# A nanobody against a Uma2 family endonuclease

The target was a Uma2 family endonuclease from Thermaceae, possibly a single domain of the full protein.

Target sequence: MAIRHRFSIEEFERLYQDVQNIELLEGEIYHMSPIGPKHNYRVMQLNHRLSQLFGERARVQVQGSIRLLDKSEPQPDFSLVKLPEEQYQSRLPQENDVILIIEVSDSTLAYDRDEKLPAYAEAGISEYWIVNLNEDVLEVYREPIGRNYRSRTLYRAGEPVEFMGERLEWW

Starting nanobody (VHH) sequence: QVQLQESGGGLVQAGGSLRLSCAASGSTSSIIVMGWYRQAPGKQRELVAVIQDDDGFYADSVKGRFTISRDNAKNTVYLQMDSLRPEDTAVYYCNALADLGGTEFYWGQGTQVTVSS

Modelled complex:
């Protein structure tokens, strides 16, 4: 018999926090597929570029957990978080610590648009990016309102994105 | 779909031991994690232990006394319950989290464990 069970953050952290390839979104546990070489290469490439451009103004957290609204604990591919990073030795970054979330999407595009986007918007995450590997498109979401974003801008490969006063080559 | 069938419950004196079994059938290759919950009369169902691969994780109330394990060849998960106390008396439910194109939880019908003082 299948029943949708809602987990508190306390329950998830106590019993599931060490379980691999799952994350909590608004009380529901989601399974994350293993990543392949294309995804991993793009993450390494973006990590280098983000750190070069923003390393003195933010810290790049790669595939680490964040805690949102006391009801979600996702593992984004990237979270750019506020300095000083030493504060994260004793706690996870929370919504007010997060400058930017980036998901690198292949088979997970629907999940990143339909499940993660509403959770991030409701948490007030000011800017959310989906790097769409299937179409070589960057989807930039800005101005959260409720469970959505007011702005959605598409960039094709070869079109840099402006962020924090810098032009980023995301491809 | 995943089906779960518990067995191994019964009556035991305090300080004794029981071993619960949960056999999984159906789409068992889709199971990510299995576990045990329990529900005492008049209380909410609570999580007891979960297992992913060979790594077990436990509620504080049972740490050191209960051990979860599995036999992948039989698609069966076991809960070894030692040093049983009257407060462990409950219906024990097997549970599975599965990825079948979406994440779903499955429950067994439950097996009664009664610990007499």
């Amino acid at each position: 018999m299948a029943i949708r069970h809602r987990f508190s953050i306390e329950e998830f952290e106590r019993l599931y926090q060490d379980v691999q390839n799952i994350e909590l979104l608004e009380g529901e546990i989601y399974h994350m597929s293993p990543i392949g070489p294309k995804h991993n290469y793009r993450v390494m490439q973006l990590n280098h570029r983000l750190s070069q451009l923003f390393g003195e103004r933010a810290r790049v957290q790669v595939q680490g957990s964040i805690r949102l609204l006391d009801k979600s604990e996702p593992q984004p591919d990237f979270s750019l978080v506020k300095l000083p990073e030493e504060q994260y030795q004793s706690r996870l970054p929370q919504e007010n610590d997060v400058i930017l979330i980036i998901e690198v999407s292949d088979s997970t595009l629907a999940y990143d648009r339909d499940e993660k986007l509403p959770a991030y918007a409701e948490a007030g995450i000011s800017e959310y990016w989906i790097v769409n590997l299937n179409e070589d498109v960057l989807e930039v979401y800005r101005e959260p309102i409720g469970r959505n974003y007011r702005s959605r801008t598409l960039y094709r490969a070869g079109e840099p994105v402006e962020f924090m006063g810098e032009r980023l080559e995301w491809w | 779909q995943v089906q779960l069938q518990e067995s191994g419950g019964g009556l035991v004196q305090a300080g004794g031991s029981l071993r619960l079994s949960c056999a999984a059938s159906g789409s068992t290759s889709s199971i990510i994690v299995m576990g045990w919950y329990r529900q005492a009369p008049g209380k909410q169902r609570e999580l007891v232990a979960v297992i992913q691969d060979d790594d077990g994780f436990y509620a504080d109330s049972v740490k050191g006394r209960f051990t979860i394990s599995r036999d992948n060849a039989k698609n069966t998960v076991y809960l070894q319950m030692d040093s049983l106390r009257p407060e462990d008396t409950a219906v024990y439910y097997c549970n599975a989290l599965a990825d079948l194109g979406g994440t779903e939880f499955y429950w067994g019908q439950g097996t009664q464990v009664t610990v007499s003082s």

Residues are numbered sequentially along each chain, without an antibody numbering scheme. Every structure here was computed, as was every verdict on whether a substitution strengthened, weakened or maintained binding; nothing was measured.

The site included a helical stretch of the target carrying Leu15 and Tyr16, the following loop with Asp18, Val19 and Gln20, and strand residues such as Ile29 and His31. In the starting model, the nanobody's CDR2 lay against Tyr16 and the loop, while CDR1 touched His31. CDR3 ran along the strand and, together with framework Trp107, reached the target's N-terminus. Each step was built on and compared with the parent sequence, meaning the best design up to that point.

## CDR2 at the target's helix and loop

Step 1 was V50Q, replacing a CDR2 valine that packed against target Tyr16. The variant was superior by the score and became the parent sequence. Gln50 only grazed target Leu15, Asp18 and Val19, but contacts shifted around it. Binder Asn95 now packed on Tyr16, Trp107 moved from target Ile3 to Leu15, and Phe105 gave up its backbone hydrogen bond to Ile3. The benefit probably came from this reseating toward the helix more than from glutamine's own light contacts.

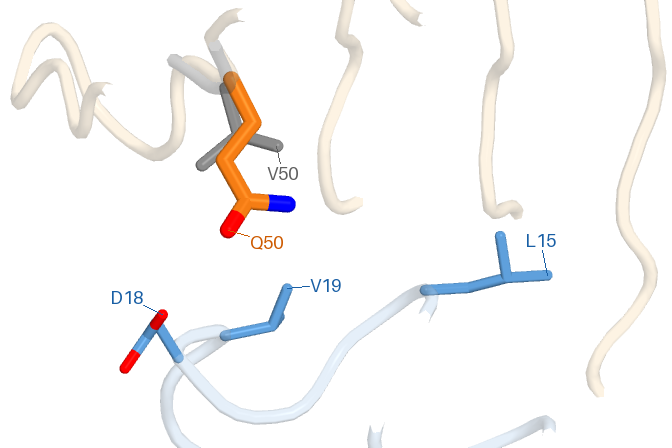
V50Q beside target Leu15, Asp18 and Val19, with the old binder laid onto the new pose; in the close-ups, old side chains are gray, new ones orange and target residues blue. Each close-up shows one of several predicted models, with close polar atoms joined by dashes; the discussion ignores those that don't recur across predictions.

In step 2, F57N changed a CDR2 phenylalanine resting on target Asp18. By the score, the result was inferior. Asn57 still touched Asp18, but two hydrogen bonds disappeared, from binder Tyr37 to the target's Leu15 backbone and from binder Asn95 to target Tyr16. Binder Val33 also shifted from Val19 to Tyr16. The broad aromatic ring may have helped hold the nanobody at an angle that allowed those bonds.

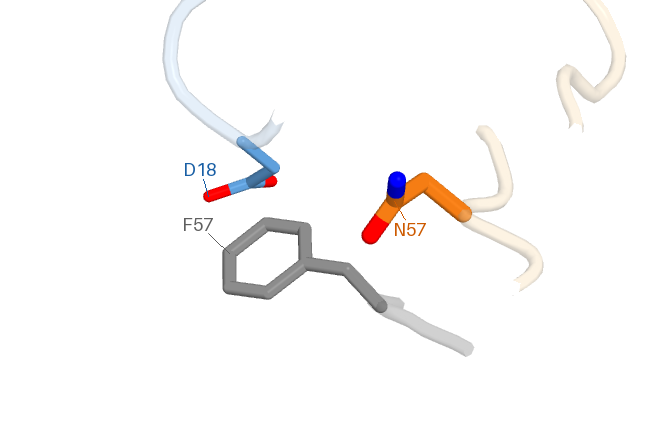
F57N next to target Asp18.

## CDR3 between the helix and the strands

Step 3, L97V, shortened a CDR3 leucine that contacted target Tyr16, Ile22 and Ile29. The variant was far inferior, and its complex could not be modelled with confidence. Valine is just as nonpolar but branches closer to the backbone, so it probably could not reach across this hydrophobic patch.

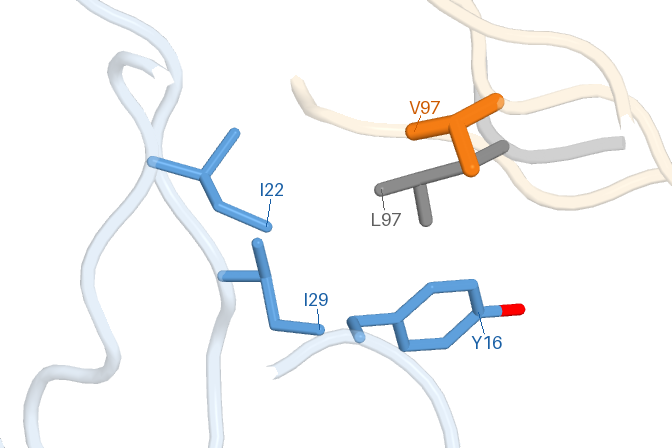
L97V with target Tyr16, Ile22 and Ile29.

Step 4 combined three CDR3 substitutions, L97V/T103Q/E104R. Besides the contacts of Leu97, the parent had Thr103 packed on target Ile29 and hydrogen-bonded to its backbone, while Glu104 had no steady partner. The score placed this variant far below the parent, and no reliable pose emerged. Since L97V had done the same alone, little could be learned about the other two substitutions, except that they did not rescue it.

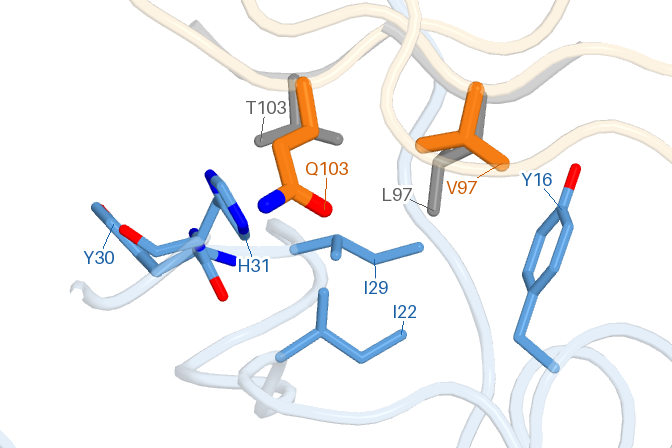
T103Q and L97V laid onto the parent's pose, with target Tyr16, Ile22, Ile29, Tyr30 and His31.

## CDR2 along target residues 15 to 20

Step 5 tested Q50I, where the binder's glutamine brushed target Leu15, Asp18 and Val19. Isoleucine proved far inferior and left the binding mode uncertain. Such light contacts did not explain so large a drop. However, both valine and isoleucine had now trailed glutamine, suggesting that this position preferred a flexible, polar side chain to a branched, nonpolar one.

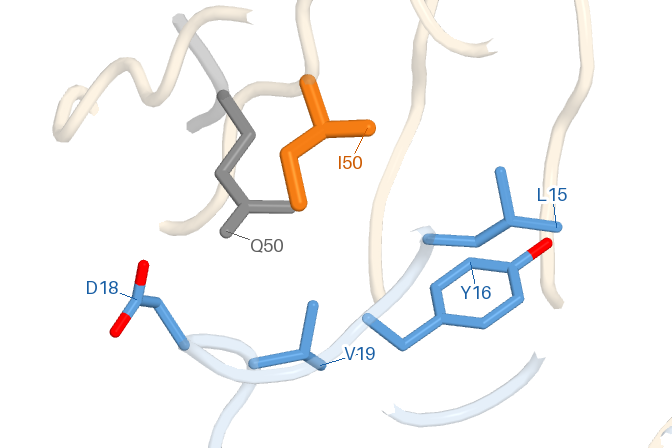
Q50I near target Leu15, Tyr16, Asp18 and Val19.

Step 6 introduced Q52G in CDR2. Gln52 had packed against target Val19 and Gln20 and formed a hydrogen bond to the Gln20 backbone. The outcome was far inferior by the score, with no dependable placement of the nanobody. Glycine has no side chain to supply either interaction, so the substitution likely removed an anchor on the target loop.

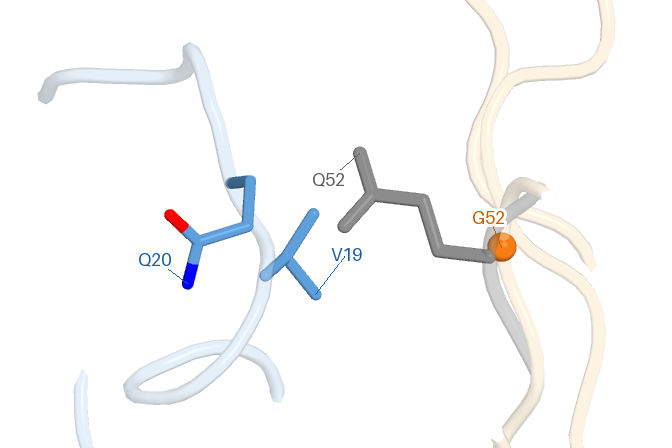
Q52G laid onto the parent's pose, beside target Val19 and Gln20.

With F57D, step 7 returned to the binder phenylalanine lying on target Asp18. This variant was far inferior to the parent and yielded no trustworthy complex. Like asparagine, aspartate lacks the ring's packing surface. It would also put a negative charge beside that of Asp18, which may be why it fared worse than its neutral counterpart.

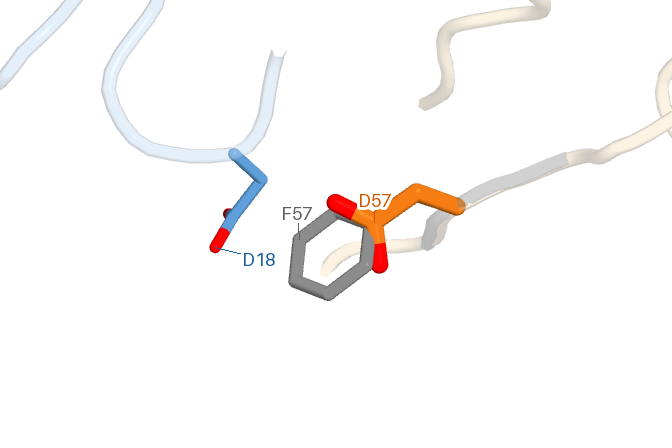
F57D laid onto the parent's pose, next to target Asp18.

## Contacts with target Arg4 and Val19

Step 8 was G102Y, at a CDR3 glycine with no consistent target contact. The score rated it superior, and it was carried forward in the parent sequence. Tyr102 packed against target Arg4, with no other contact changes noted. An aromatic ring can lie along arginine's long side chain and interact with its positive charge, so this substitution probably added useful surface at little cost.

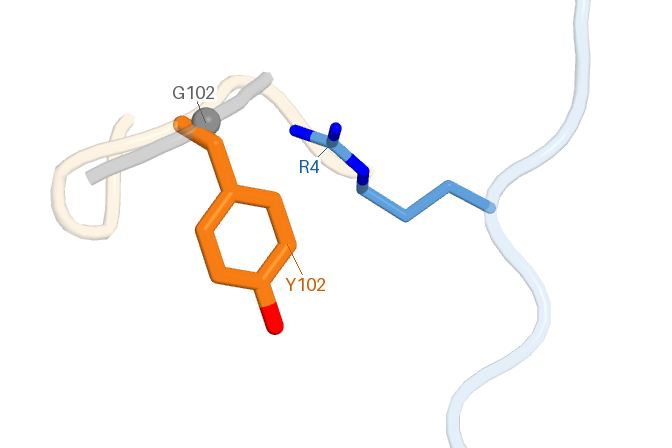
G102Y with target Arg4.

In step 9, V33K replaced a CDR1 valine that packed on target Val19. Lysine was far inferior, and the prediction did not settle on a convincing pose. A long, charged side chain was probably hard to accommodate at a close nonpolar contact, even with the target's acidic Asp18 nearby.

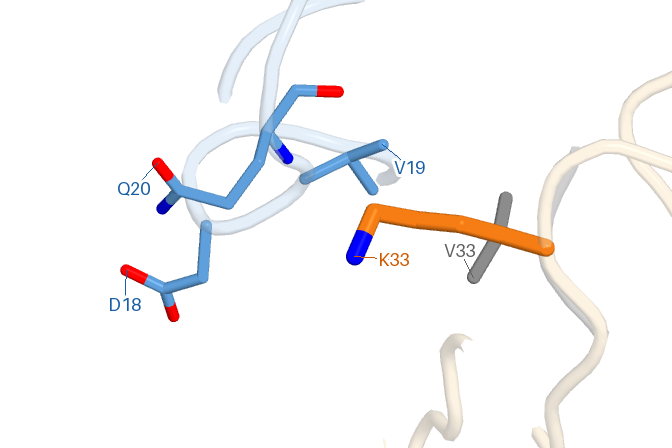
V33K laid onto the parent's pose, with target Asp18, Val19 and Gln20.

Step 10, Y102F, removed the hydroxyl from the binder ring that lay against target Arg4. The two designs were about level by the score, and the parent kept its tyrosine. Phe102 packed on Arg4 as well, suggesting that the ring supplied the useful contact and the hydroxyl added little.

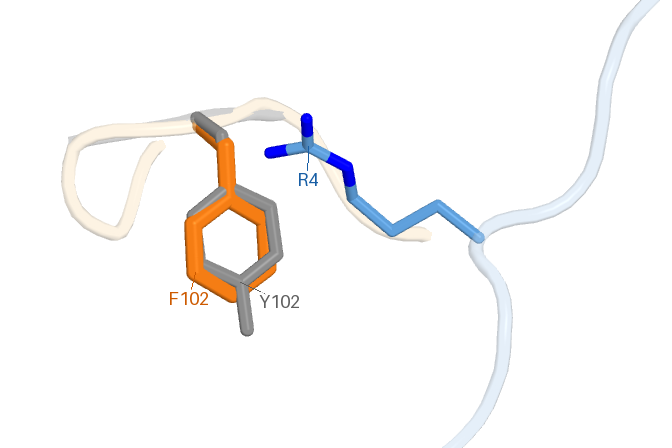
Y102F with target Arg4.

## CDR3 around target Ile29 and His31

Step 11 made L97F, at a binder leucine that in the current parent packed on target Tyr16 and Ile29. By the score, phenylalanine was far inferior. It touched Ile22 and Ile29 but no longer Tyr16, and binder Trp107 lost its packing on target Leu15. New contacts, from the binder's Arg45 backbone to target Arg14 and from Thr103 to target Tyr30, did not compensate. The larger, rigid ring seemed to fit only by disturbing the grip on the helix.

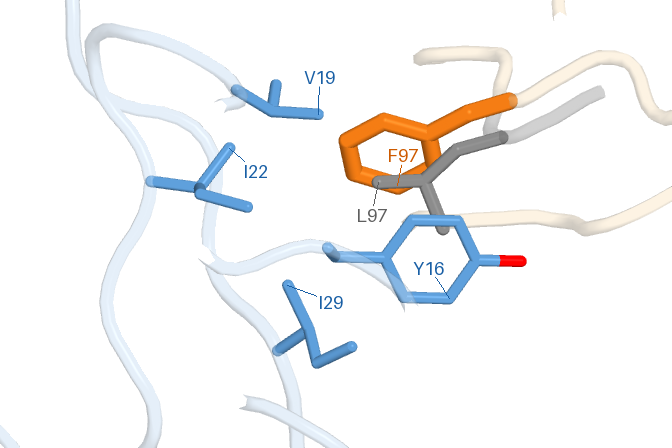
L97F among target Tyr16, Val19, Ile22 and Ile29.

For step 12, D99Q changed a CDR3 aspartate that both packed on and hydrogen-bonded to target His31. The variant came out far inferior. Gln99 barely reached the histidine, and binder Gln44 lost its packing on target Arg14. The shorter carboxylate probably offered a better geometry and a stronger hydrogen-bond acceptor for His31 than the neutral amide did.

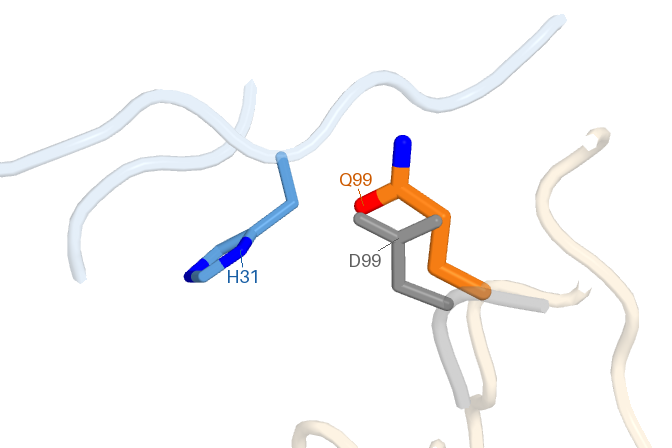
D99Q beside target His31.

Step 13 was T103W, replacing the binder threonine that packed on target Ile29 and bonded to its backbone. This design scored as far inferior, and its docking was uncertain. CDR3 ran close to the target strand here, so there was probably too little room for an indole ring.

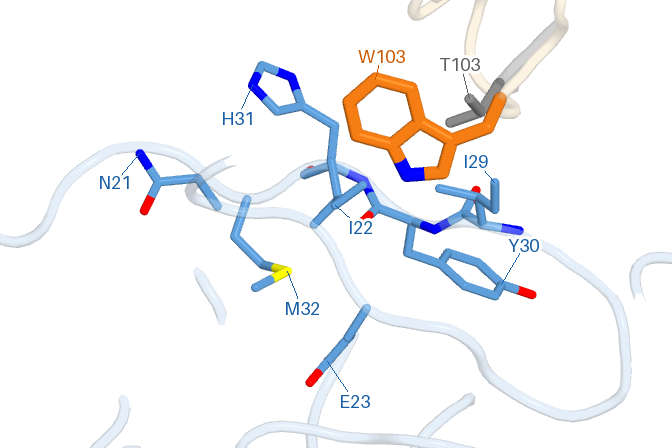
T103W laid onto the parent's pose, with target Asn21, Ile22, Glu23, Ile29, Tyr30, His31 and Met32.

In step 14, L97W put tryptophan in place of the binder leucine spanning target Tyr16 and Ile29. The result was far inferior to the parent, with no credible pose. One smaller and two larger hydrophobic residues had now all fallen well short of leucine, which pointed to a requirement for shape as well as nonpolar character.

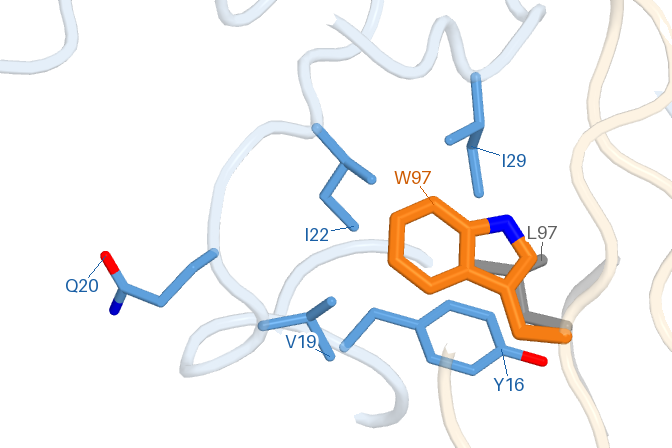
L97W laid onto the parent's pose, among target Tyr16, Val19, Gln20, Ile22 and Ile29.

## The CDRs across the target's loop and strands

Step 15 tried Q52T, at the CDR2 glutamine that packed on target Val19 and Gln20 and bonded to the latter's backbone. Threonine was far inferior by the score, and the complex was not confidently predicted. It can form hydrogen bonds but is much shorter than glutamine. Taken with the glycine result, this suggested that the position needed reach as well as polarity.

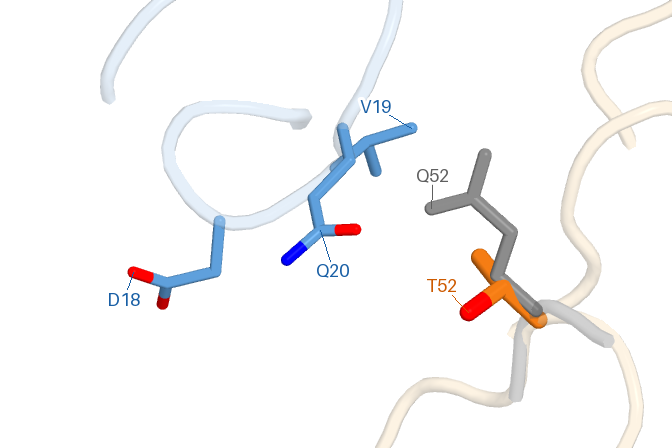
Q52T near target Asp18, Val19 and Gln20.

Step 16 combined V33A/T103V/F105G. In the parent, binder Val33 touched target Val19, Thr103 packed on and bonded to Ile29, and Phe105 lay against His5 and Phe7. The combination was superior and became the new parent sequence. Ala33 kept the Val19 contact, Val103 packed on Ile29 and Tyr30 without the hydrogen bond, and Gly105 only skimmed Tyr16. The binder's Arg45 backbone gained a hydrogen bond to target Arg14, while Leu97 lost touch with Ile29. Less bulk at positions 33 and 105 may have let the nanobody settle differently, with valine suiting the nonpolar strand surface. None of the three was tested alone, so the gain could not be assigned to any one.

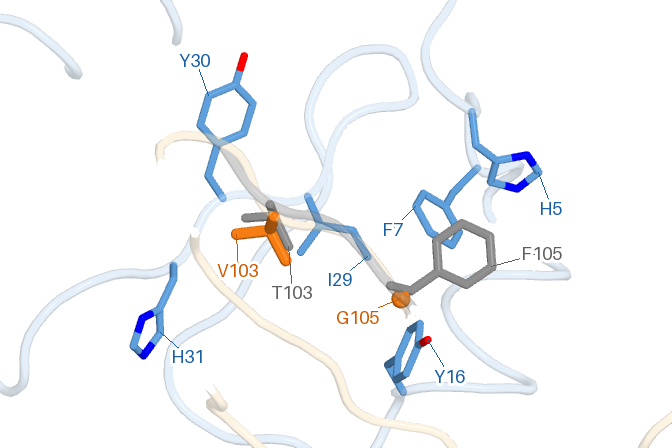
T103V and F105G with target His5, Phe7, Tyr16, Ile29, Tyr30 and His31.

Step 17 changed three consecutive CDR3 residues, V103W/E104Q/G105Y. Val103 had packed on target Ile29 and Tyr30, while Glu104 and Gly105 lightly touched Arg4 and Tyr16, respectively. The score marked the variant as far inferior, and no well-defined complex was obtained. Crowding by the two large rings was a plausible cause. Tryptophan at 103 had been enough to unsettle an earlier parent, but the separate effects here were unresolved.

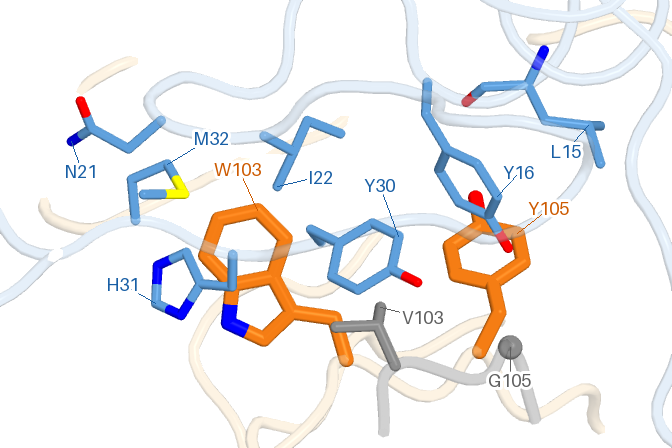
V103W and G105Y laid onto the parent's pose, with target Leu15, Tyr16, Asn21, Ile22, Tyr30, His31 and Met32.

Step 18 was D55E, at a CDR2 aspartate without a steady target contact. The variant was roughly equivalent by the score, and the parent was retained. Glu55 found no lasting partner either, as might be expected when the same charge is extended slightly at a position away from the interface.

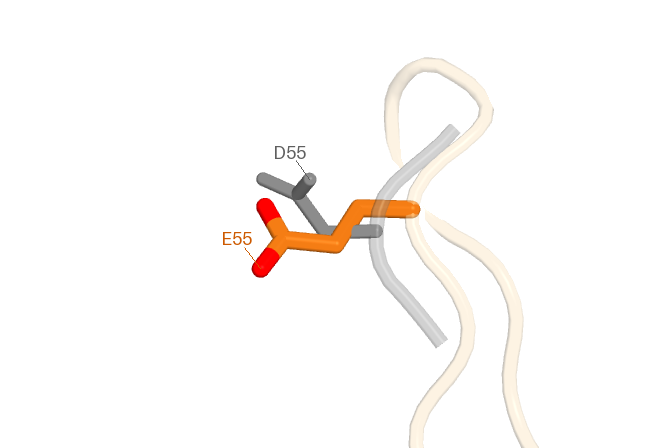
D55E, with no target residue close enough to be drawn.

## The resulting interface

The best design overall came from step 16 and carried V33A/V50Q/G102Y/T103V/F105G. It was far superior to the starting nanobody by the score, and its interface was predicted with confidence.

Final nanobody sequence: QVQLQESGGGLVQAGGSLRLSCAASGSTSSIIAMGWYRQAPGKQRELVAQIQDDDGFYADSVKGRFTISRDNAKNTVYLQMDSLRPEDTAVYYCNALADLGYVEGYWGQGTQVTVSS

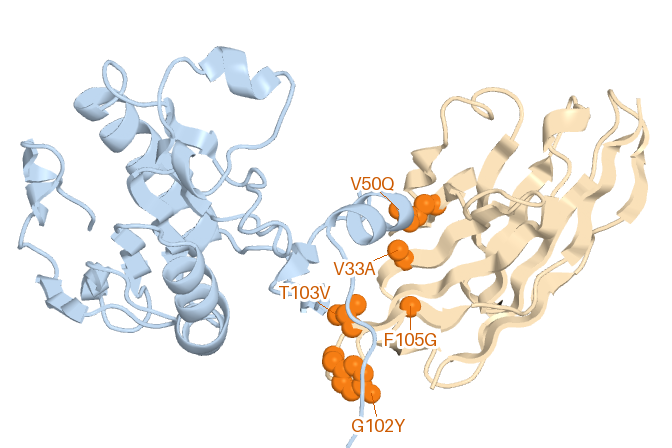
The whole final complex, with the target in pale blue, the binder in pale orange and the side chains that differ from the start as orange spheres.

## What the predictions favored at this site

The predictions favored a binder that gripped the target's helix and the loop after it. In the final model, binder Tyr37 and Gln50 hydrogen-bonded to the Leu15 backbone, Trp107 packed on Leu15, and Asn95 bonded to Tyr16. Gln44 and the Arg45 backbone engaged Arg14. Of these helix-facing positions, only 50 was varied, and it favored glutamine over valine or isoleucine. Along the loop, the preferred binder residues were a long polar glutamine at 52 for the Gln20 backbone, a small nonpolar residue at 33 for Val19, and phenylalanine at 57 against Asp18.

In CDR3, the predictions favored leucine at 97 against target Tyr16, either tyrosine or phenylalanine at 102 against Arg4, and a compact side chain at 103 beside Ile29 and Tyr30. Aspartate was preferred to glutamine at 99, although its bond to His31 was not among the final contacts. Valine at 103, alanine at 33 and glycine at 105 were supported only as a set.

The substitutions to avoid, for predicted binding, were lysine at 33, shorter residues at 52, asparagine or especially aspartate at 57, valine or large aromatics at 97, and tryptophan at 103.